Swapping Side Chains on a Nanobody Against an ATP Synthase Subunit

The target was an ATP synthase F1 complex delta/epsilon subunit N-terminal domain-containing protein from a Candidatus Saccharibacteria bacterium.

Target sequence: MAFGKKKAAVAPKEEAKPQKKEELKDEKGKPLMHVKVYAPFKNYFDEPAYSISAENHTGPFDILPRHHNFMTLMSACEMKIVAPTGDKTIRITRAVMHVKADQVVVFLDV

Starting nanobody, numbered sequentially along the chain: QVQLVESGGGSVQAGGSLRLSCAASGNISSINIYGWFRQAPGKEREGVAALLLVFGRTYYADSVKGRFTVSLDNAKNTVYLQMNSLKPEDTALYYCAAIDLEELLQRKPPDEWNYWGQGTQVTVSA

Co-folded model of the target and the binder:
Amino acid sequence: MAFGKKKAAVAPKEEAKPQKKEELKDEKGKPLMHVKVYAPFKNYFDEPAYSISAENHTGPFDILPRHHNFMTLMSACEMKIVAPTGDKTIRITRAVMHVKADQVVVFLDV
Amino acid sequence: QVQLVESGGGSVQAGGSLRLSCAASGNISSINIYGWFRQAPGKEREGVAALLLVFGRTYYADSVKGRFTVSLDNAKNTVYLQMNSLKPEDTALYYCAAIDLEELLQRKPPDEWNYWGQGTQVTVSA
């Protein structure tokens, strides 16, 4: 059975379905986004995450997977990242956040 | 798509001054941060100074605060590192670097900074 397959005509065609590239999900299918948090000389986080909670000049906000393109200057806050590897809190004074295509980059002014 | 070329390195006695230059060319309007790094023989590369254009701020490693100043000449697209009161421990190969935050979103290199110069040597004798 396992040694007899030569061409899986159905499987290759199924892999060609149109969808967003690099859609991250955990093993249960829960959506993920890739989050990178860094400062001029240090990397603080570089992993998949379920959500980010932070603050800007309009108040608290959350970023989830499939968020639209978004850029903001962040205010002083405790930024909370919920991730498969556990929750992480990073205290920030200022930062810039860029969100695009399930990718999030946060650059800290520490 | 961005090129960085350092110059201005050399030899100087302790207490002296040097000014390093980093000429930036290419698609530089998208650069958010410039930085200076250094690497002494047998040591890991370390951050020295950063110019955070996105915040309008400068940042310095504790070891150089008050002695080094980073600045940008927009007309020449050149980043400077003014190094005063130089000490023998400042001896190192100095690198200019830059970050384009939007480019990082589209690329996943292991390096935290997108662009690097080839370095310029600074030697401070006692």

All structures and outcomes below were computed, and none was confirmed by experiment.

Mutant 1. R57K + E102S changed the binder's Arg57, salt-bridged to target Asp109, and Glu102, which lay against target His98. The predicted outcome was no real change in binding. Lys57 kept the bridge, suggesting that either positive side chain could serve, while Ser102 only grazed the target.

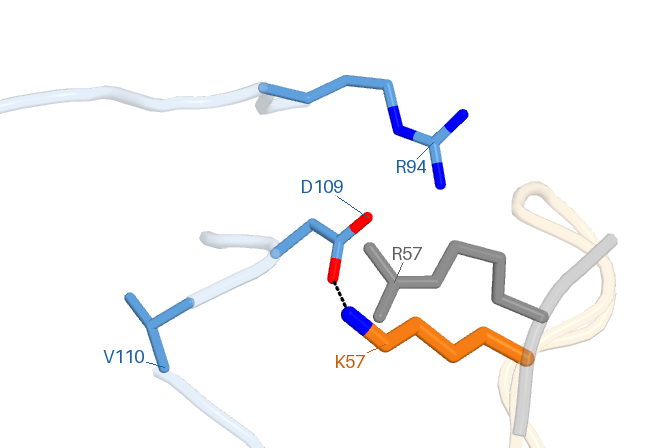
R57K beside target Arg94, Asp109 and Val110, with the old side chain gray, the new one orange and target residues blue. Each close-up shows one of several predicted models, with close polar atoms joined by dashes; some don't hold up in repeat predictions, and the text doesn't count them.

Mutant 2. F55W + L101V + L105W altered Phe55, which covered target Arg94, Ala95, Val96 and Asp109; Leu101, on target Phe107; and Leu105, on target His98, Gln103 and Val105. This mutant was predicted to bind much like the parent, the best design so far. Trp55 kept the same partners, Val101 moved to target His98, and Trp105 also reached target Val99 and Lys100. Both sites apparently had room for tryptophan.

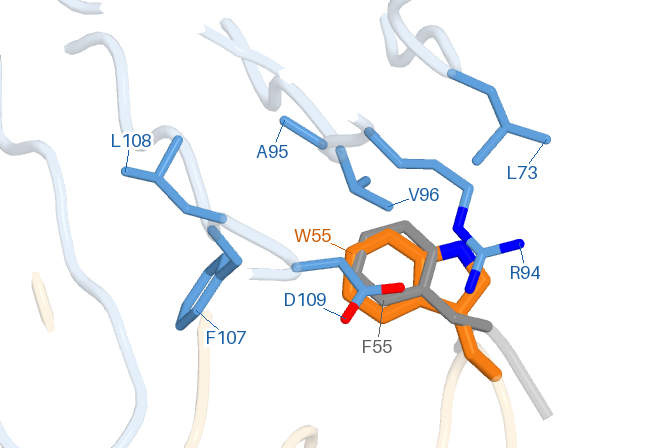
F55W with target Arg94, Ala95, Val96, Phe107 and Asp109.

Mutant 3. I33R + L52E put charges in place of two binder residues resting on target Phe107. Modeling suggested that the binder retained its affinity. Arg33 merely brushed the target and Glu52 had no stable partner. Binder Asn32 took up contact with the ring and Tyr59 hydrogen-bonded to target Asp109, perhaps compensating.

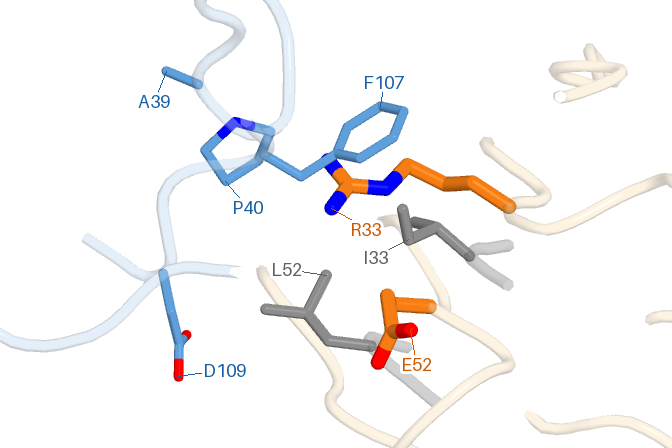
I33R + L52E near target Ala39, Pro40, Phe107 and Asp109.

Mutant 4. L104V + W113V shrank Leu104, on target Tyr38, and Trp113, which lay on target Pro40 and hydrogen-bonded to its backbone. The swaps seemed to leave predicted affinity intact. Val104 shifted to target Val105, and Val113 lost steady contact. The contacts did not explain why this cost so little.

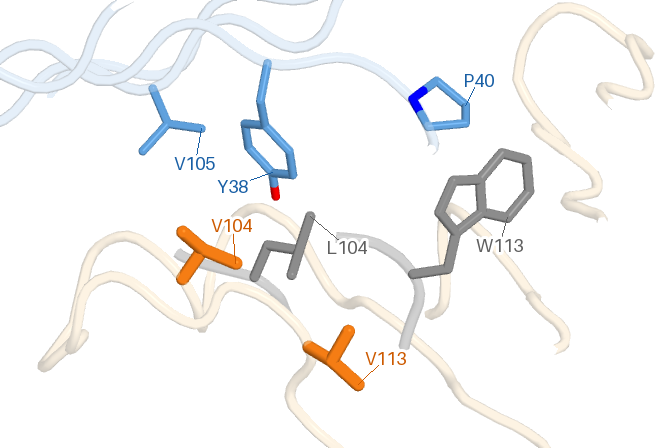
L104V + W113V with target Tyr38, Pro40 and Val105.

Mutant 5. F55Y + L104H added polar groups at Phe55, on the target's Arg94–Val96 stretch, and Leu104, on target Tyr38. The binder was expected to show a loss in affinity relative to the parent. No reliable binding pose emerged, so any cause was speculative, but burying a polar group at either site may have been costly.

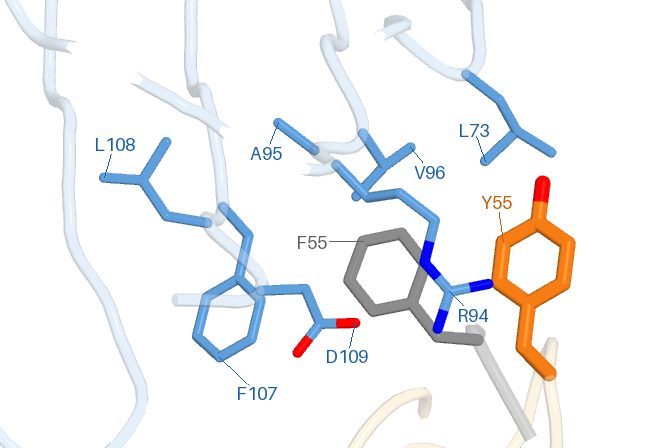
F55Y laid onto the parent's pose, near target Arg94, Ala95, Val96 and Asp109.

Mutant 6. F55H + L105T replaced the same Phe55 along with Leu105, on target His98, Gln103 and Val105. The computed outcome was a loss of binding. Again the binder could not be placed with confidence. Both sites had accepted tryptophan, so one or both probably needed a large hydrophobic side chain.

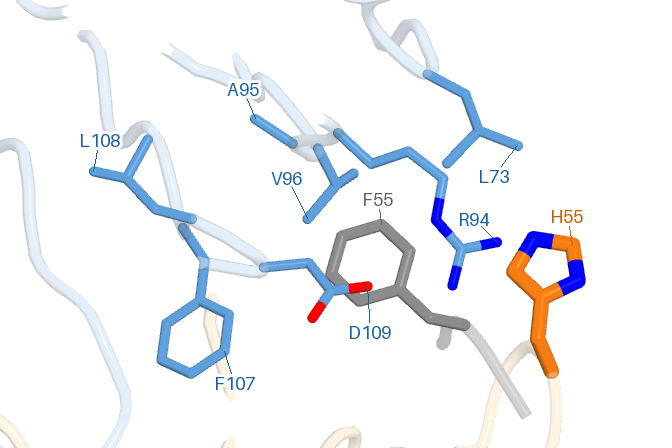
F55H laid onto the parent's pose, near target Arg94, Ala95, Val96 and Asp109.

Mutant 7. L104F + E112R changed Leu104, on target Tyr38, and Glu112, which only skimmed target Lys36, Tyr38 and Asn43. This binder was predicted to hold the target about as tightly as the parent. Phe104 spread over target Tyr38, Val105 and Phe107, while Arg112 found no lasting partner. The charge reversal probably had little to disrupt in this pose.

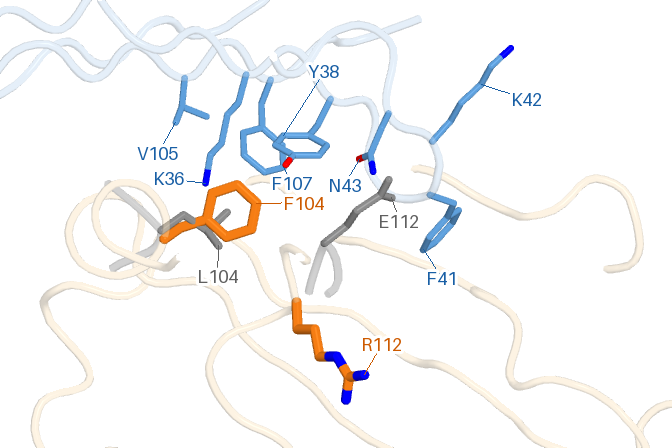
L104F + E112R with target Lys36, Tyr38, Asn43, Val105 and Phe107.

Mutant 8. K108R + W113Y exchanged Lys108, in faint contact with target His34, and Trp113, on target Pro40. Modeling suggested that the binder gained a great deal of affinity, and this mutant became the parent. Arg108 lay against target His34 and hydrogen-bonded to it, while Tyr113 preserved the packing and backbone bond at target Pro40. The pose shifted, bringing binder Asn32 to target Tyr38 and Phe107. Better overall seating may have explained the gain, though neither swap was tested alone.

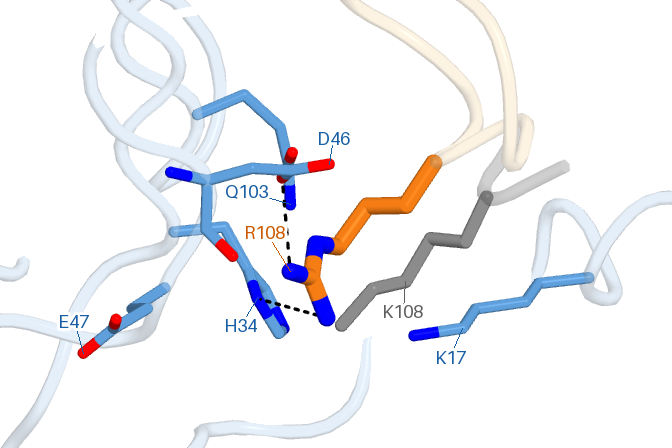
K108R near target His34 and Asp46, with the earlier binder laid onto the mutant's pose.

Mutant 9. I28L + R108D + E112Q changed Ile28, which had no steady contact; Arg108, on target His34; and Glu112, now salt-bridged to target Lys36 and touching target Tyr38 and Asn43. The swaps seemed to leave modeled affinity unchanged. Leu28 stayed uninvolved. In a shifted pose, Asp108 took over the bridge, though close to the target's negative Asp46, and Gln112 bonded to the backbone of target Ala39. The trades apparently balanced.

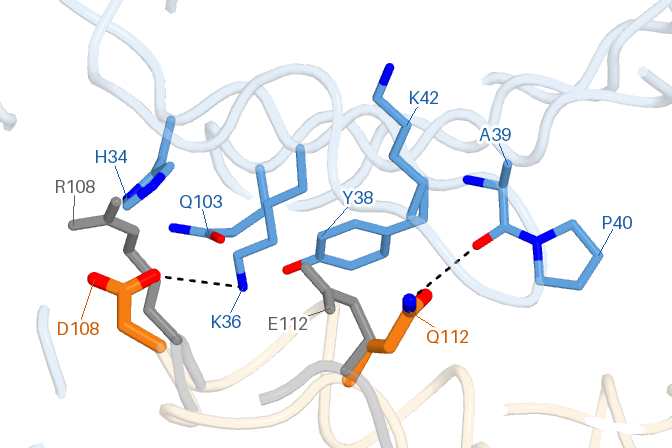
R108D + E112Q with target His34, Lys36, Tyr38 and Ala39.

Mutant 10. R57D + L104F altered Arg57, paired with target Asp109 but near the like-charged target Arg94, and Leu104, on target Lys36, Tyr38 and Val105. The binder was expected to show a large loss in affinity. Asp57 bridged to target Arg94 but pressed against target Asp109, and Phe104 lay on target Val105 and Phe107. The pose moved, and binder Glu112 lost its salt bridge. Since L104F had been tolerated on the earlier parent, repulsion at position 57 was the likelier cause, though unproven.

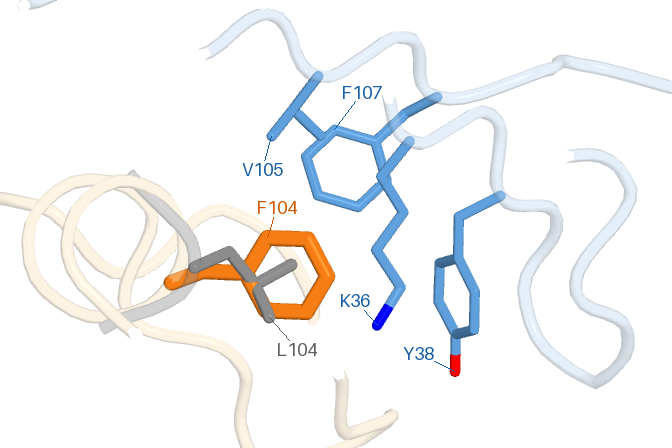
L104F with target Lys36, Tyr38, Val105 and Phe107.

Mutant 11. I99L + E112Q changed Ile99, then on target Tyr38, and Glu112, bridged to target Lys36 but near target Asp46. The predicted outcome was a gain in binding, making this the new parent. As the pose shifted, Leu99 settled on target Phe107, Gln112 bonded to the backbone of target Ala39 and Pro40, and the backbone of binder Leu104 bonded to target Lys36. E112Q had brought no gain in mutant 9, so the benefit probably depended on the accompanying residues.

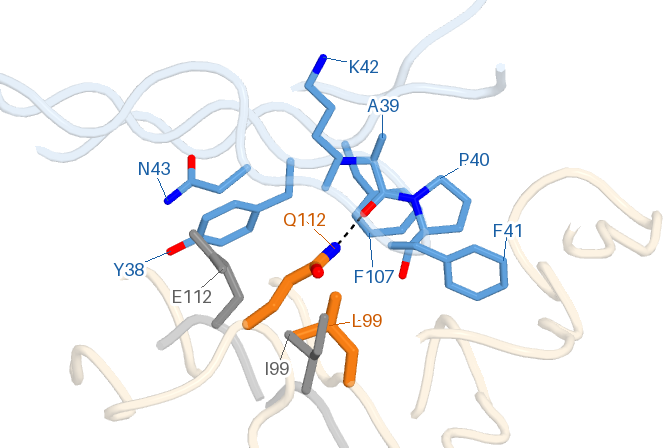
I99L + E112Q with target Tyr38, Ala39, Pro40 and Phe107.

Mutant 12. L99V + R108K replaced Leu99, on target Phe107, and Arg108, by now salt-bridged to target Asp46. This mutant was predicted to bind more loosely, and the parent stayed. Val99 still reached the ring, but Lys108 lost the bridge and only brushed target Lys36. Binder Phe55 also left target Leu108. The shorter reach of either new side chain may have mattered.

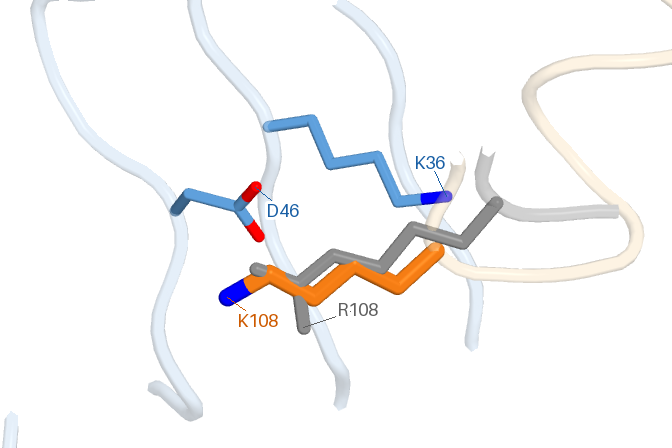
R108K beside target Lys36 and Asp46.

Mutant 13. I33V + E102L + Q112M changed Ile33, on target Phe107; Glu102, hydrogen-bonded to target His98; and Gln112, on target Tyr38 and bonded to the backbone beyond it. Modeling suggested that the binder gained affinity, and all three swaps were carried forward. Val33 and Leu102 stayed against the same partners, while Met112 stretched across target Tyr38, Phe41, Lys42 and Asn43. Its flexible nonpolar chain plausibly suited this partly aromatic surface better than an amide did.

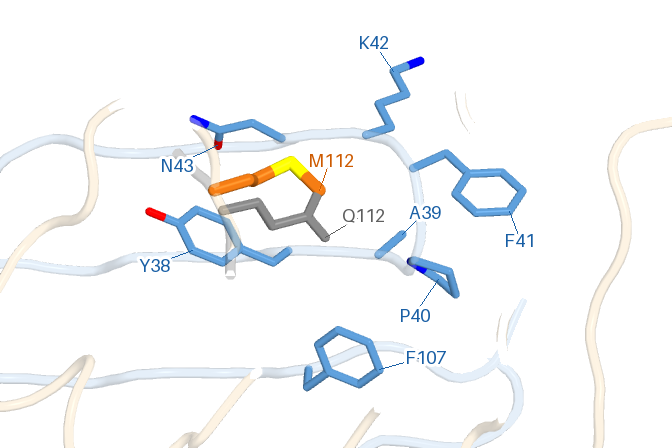
Q112M with target Tyr38, Phe41, Lys42 and Asn43.

Mutant 14. L101V + M112Q altered Leu101, on target Phe107, and Met112, spanning target Tyr38 to Asn43. The swaps seemed to diminish predicted affinity sharply. Val101 moved to target His98 and Val105, and Gln112 left target Tyr38 while bonding to nearby backbone. The pose shifted, and binder Leu104 lost its bond to target Lys36. L101V had been tolerated in mutant 2, so losing methionine probably contributed, perhaps compounded by the valine.

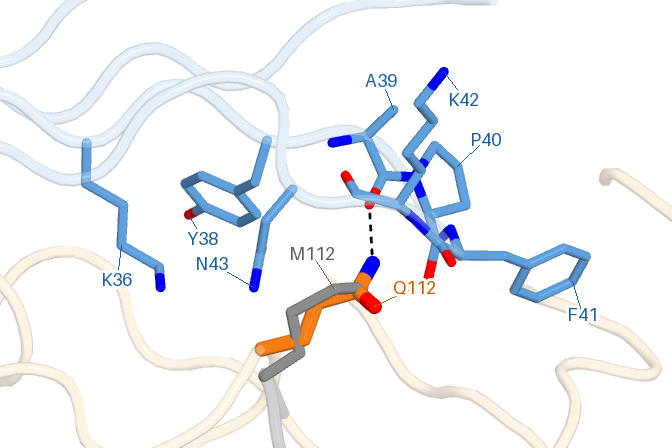
M112Q with target Tyr38, Ala39, Pro40, Phe41 and Lys42.

Mutant 15. P110G + M112Q paired the same replacement of Met112 with a swap at Pro110, which had no stable target partner. The binder was expected to show lower affinity than the parent. Gly110 grazed target Asn43, and Gln112 held only target Tyr38 and the Ala39 backbone. The pose moved, and binder Leu104 again lost its backbone bond. Reduced packing or a floppier loop could have been responsible.

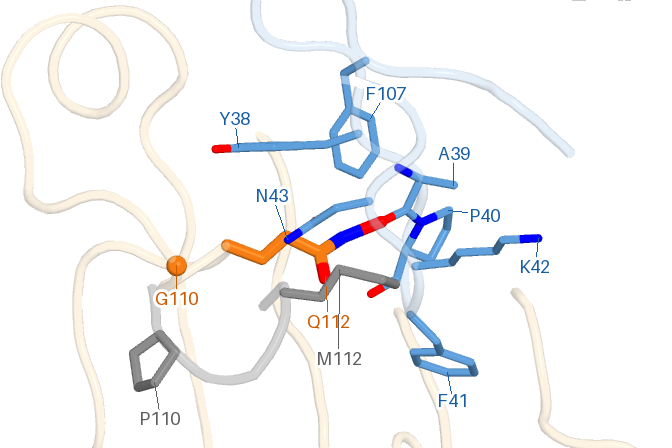
P110G + M112Q with target Tyr38, Ala39, Phe41 and Asn43.

Mutant 16. N32E + M112Q changed Asn32, no longer in steady contact, and again Met112, on target Tyr38, Phe41, Lys42 and Asn43. The computed outcome was a loss of binding. Glu32 just reached target His98, Gln112 engaged only target Phe41, and the Leu104 bond vanished once more. M112Q had now accompanied a loss with three different partners, which pointed to the methionine's importance.

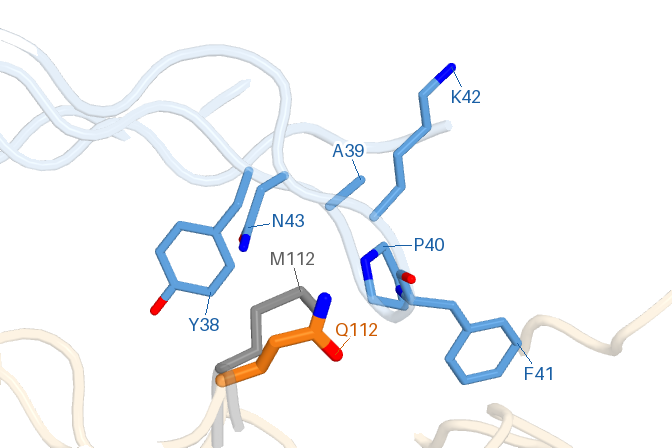
M112Q with target Tyr38, Phe41, Lys42 and Asn43.

Mutant 13 was the best overall, carrying I33V + I99L + E102L + K108R + E112M + W113Y relative to the start. It was predicted to bind far better than the starting nanobody, with a confidently modeled interface.

Final sequence: QVQLVESGGGSVQAGGSLRLSCAASGNISSINVYGWFRQAPGKEREGVAALLLVFGRTYYADSVKGRFTVSLDNAKNTVYLQMNSLKPEDTALYYCAALDLLELLQRRPPDMYNYWGQGTQVTVSA

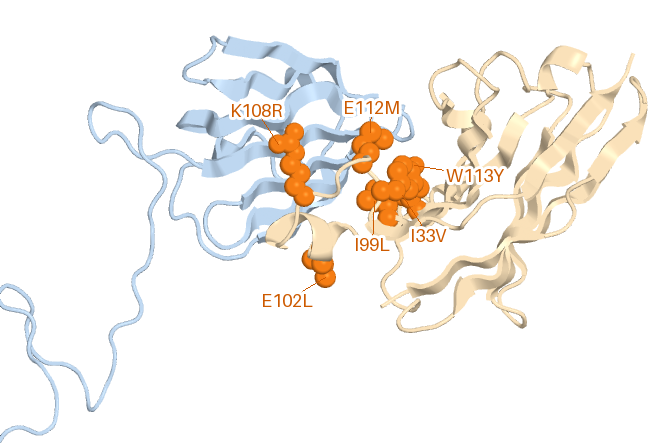
The final complex, with the target pale blue, the binder pale orange and side chains that differ from the start as orange spheres.

The predictions favored broad hydrophobic coverage of the target's strands. Binder Val33, Leu52, Val54, Phe55, Leu99 and Leu101 gathered around target Phe107, although positions 33 and 52 tolerated charges early on. Leu102, Leu104 and Leu105 extended the cover over target His98, Val105 and Tyr38. Around the target's Pro40–Phe41 loop, the models favored methionine at binder position 112 and a hydrogen-bonding tyrosine at 113, supported by framework Phe37 and by Tyr59. At the edges, they favored a positive residue at binder position 57 facing target Asp109 and, in the final pose, arginine at 108 reaching target Asp46.

The predictions argued against small or more polar replacements across binder positions 55, 104 and 105 when made in pairs, against aspartate at 57, and against giving up Met112 for glutamine. Because every swap came with others, these preferences remained inferences from combinations.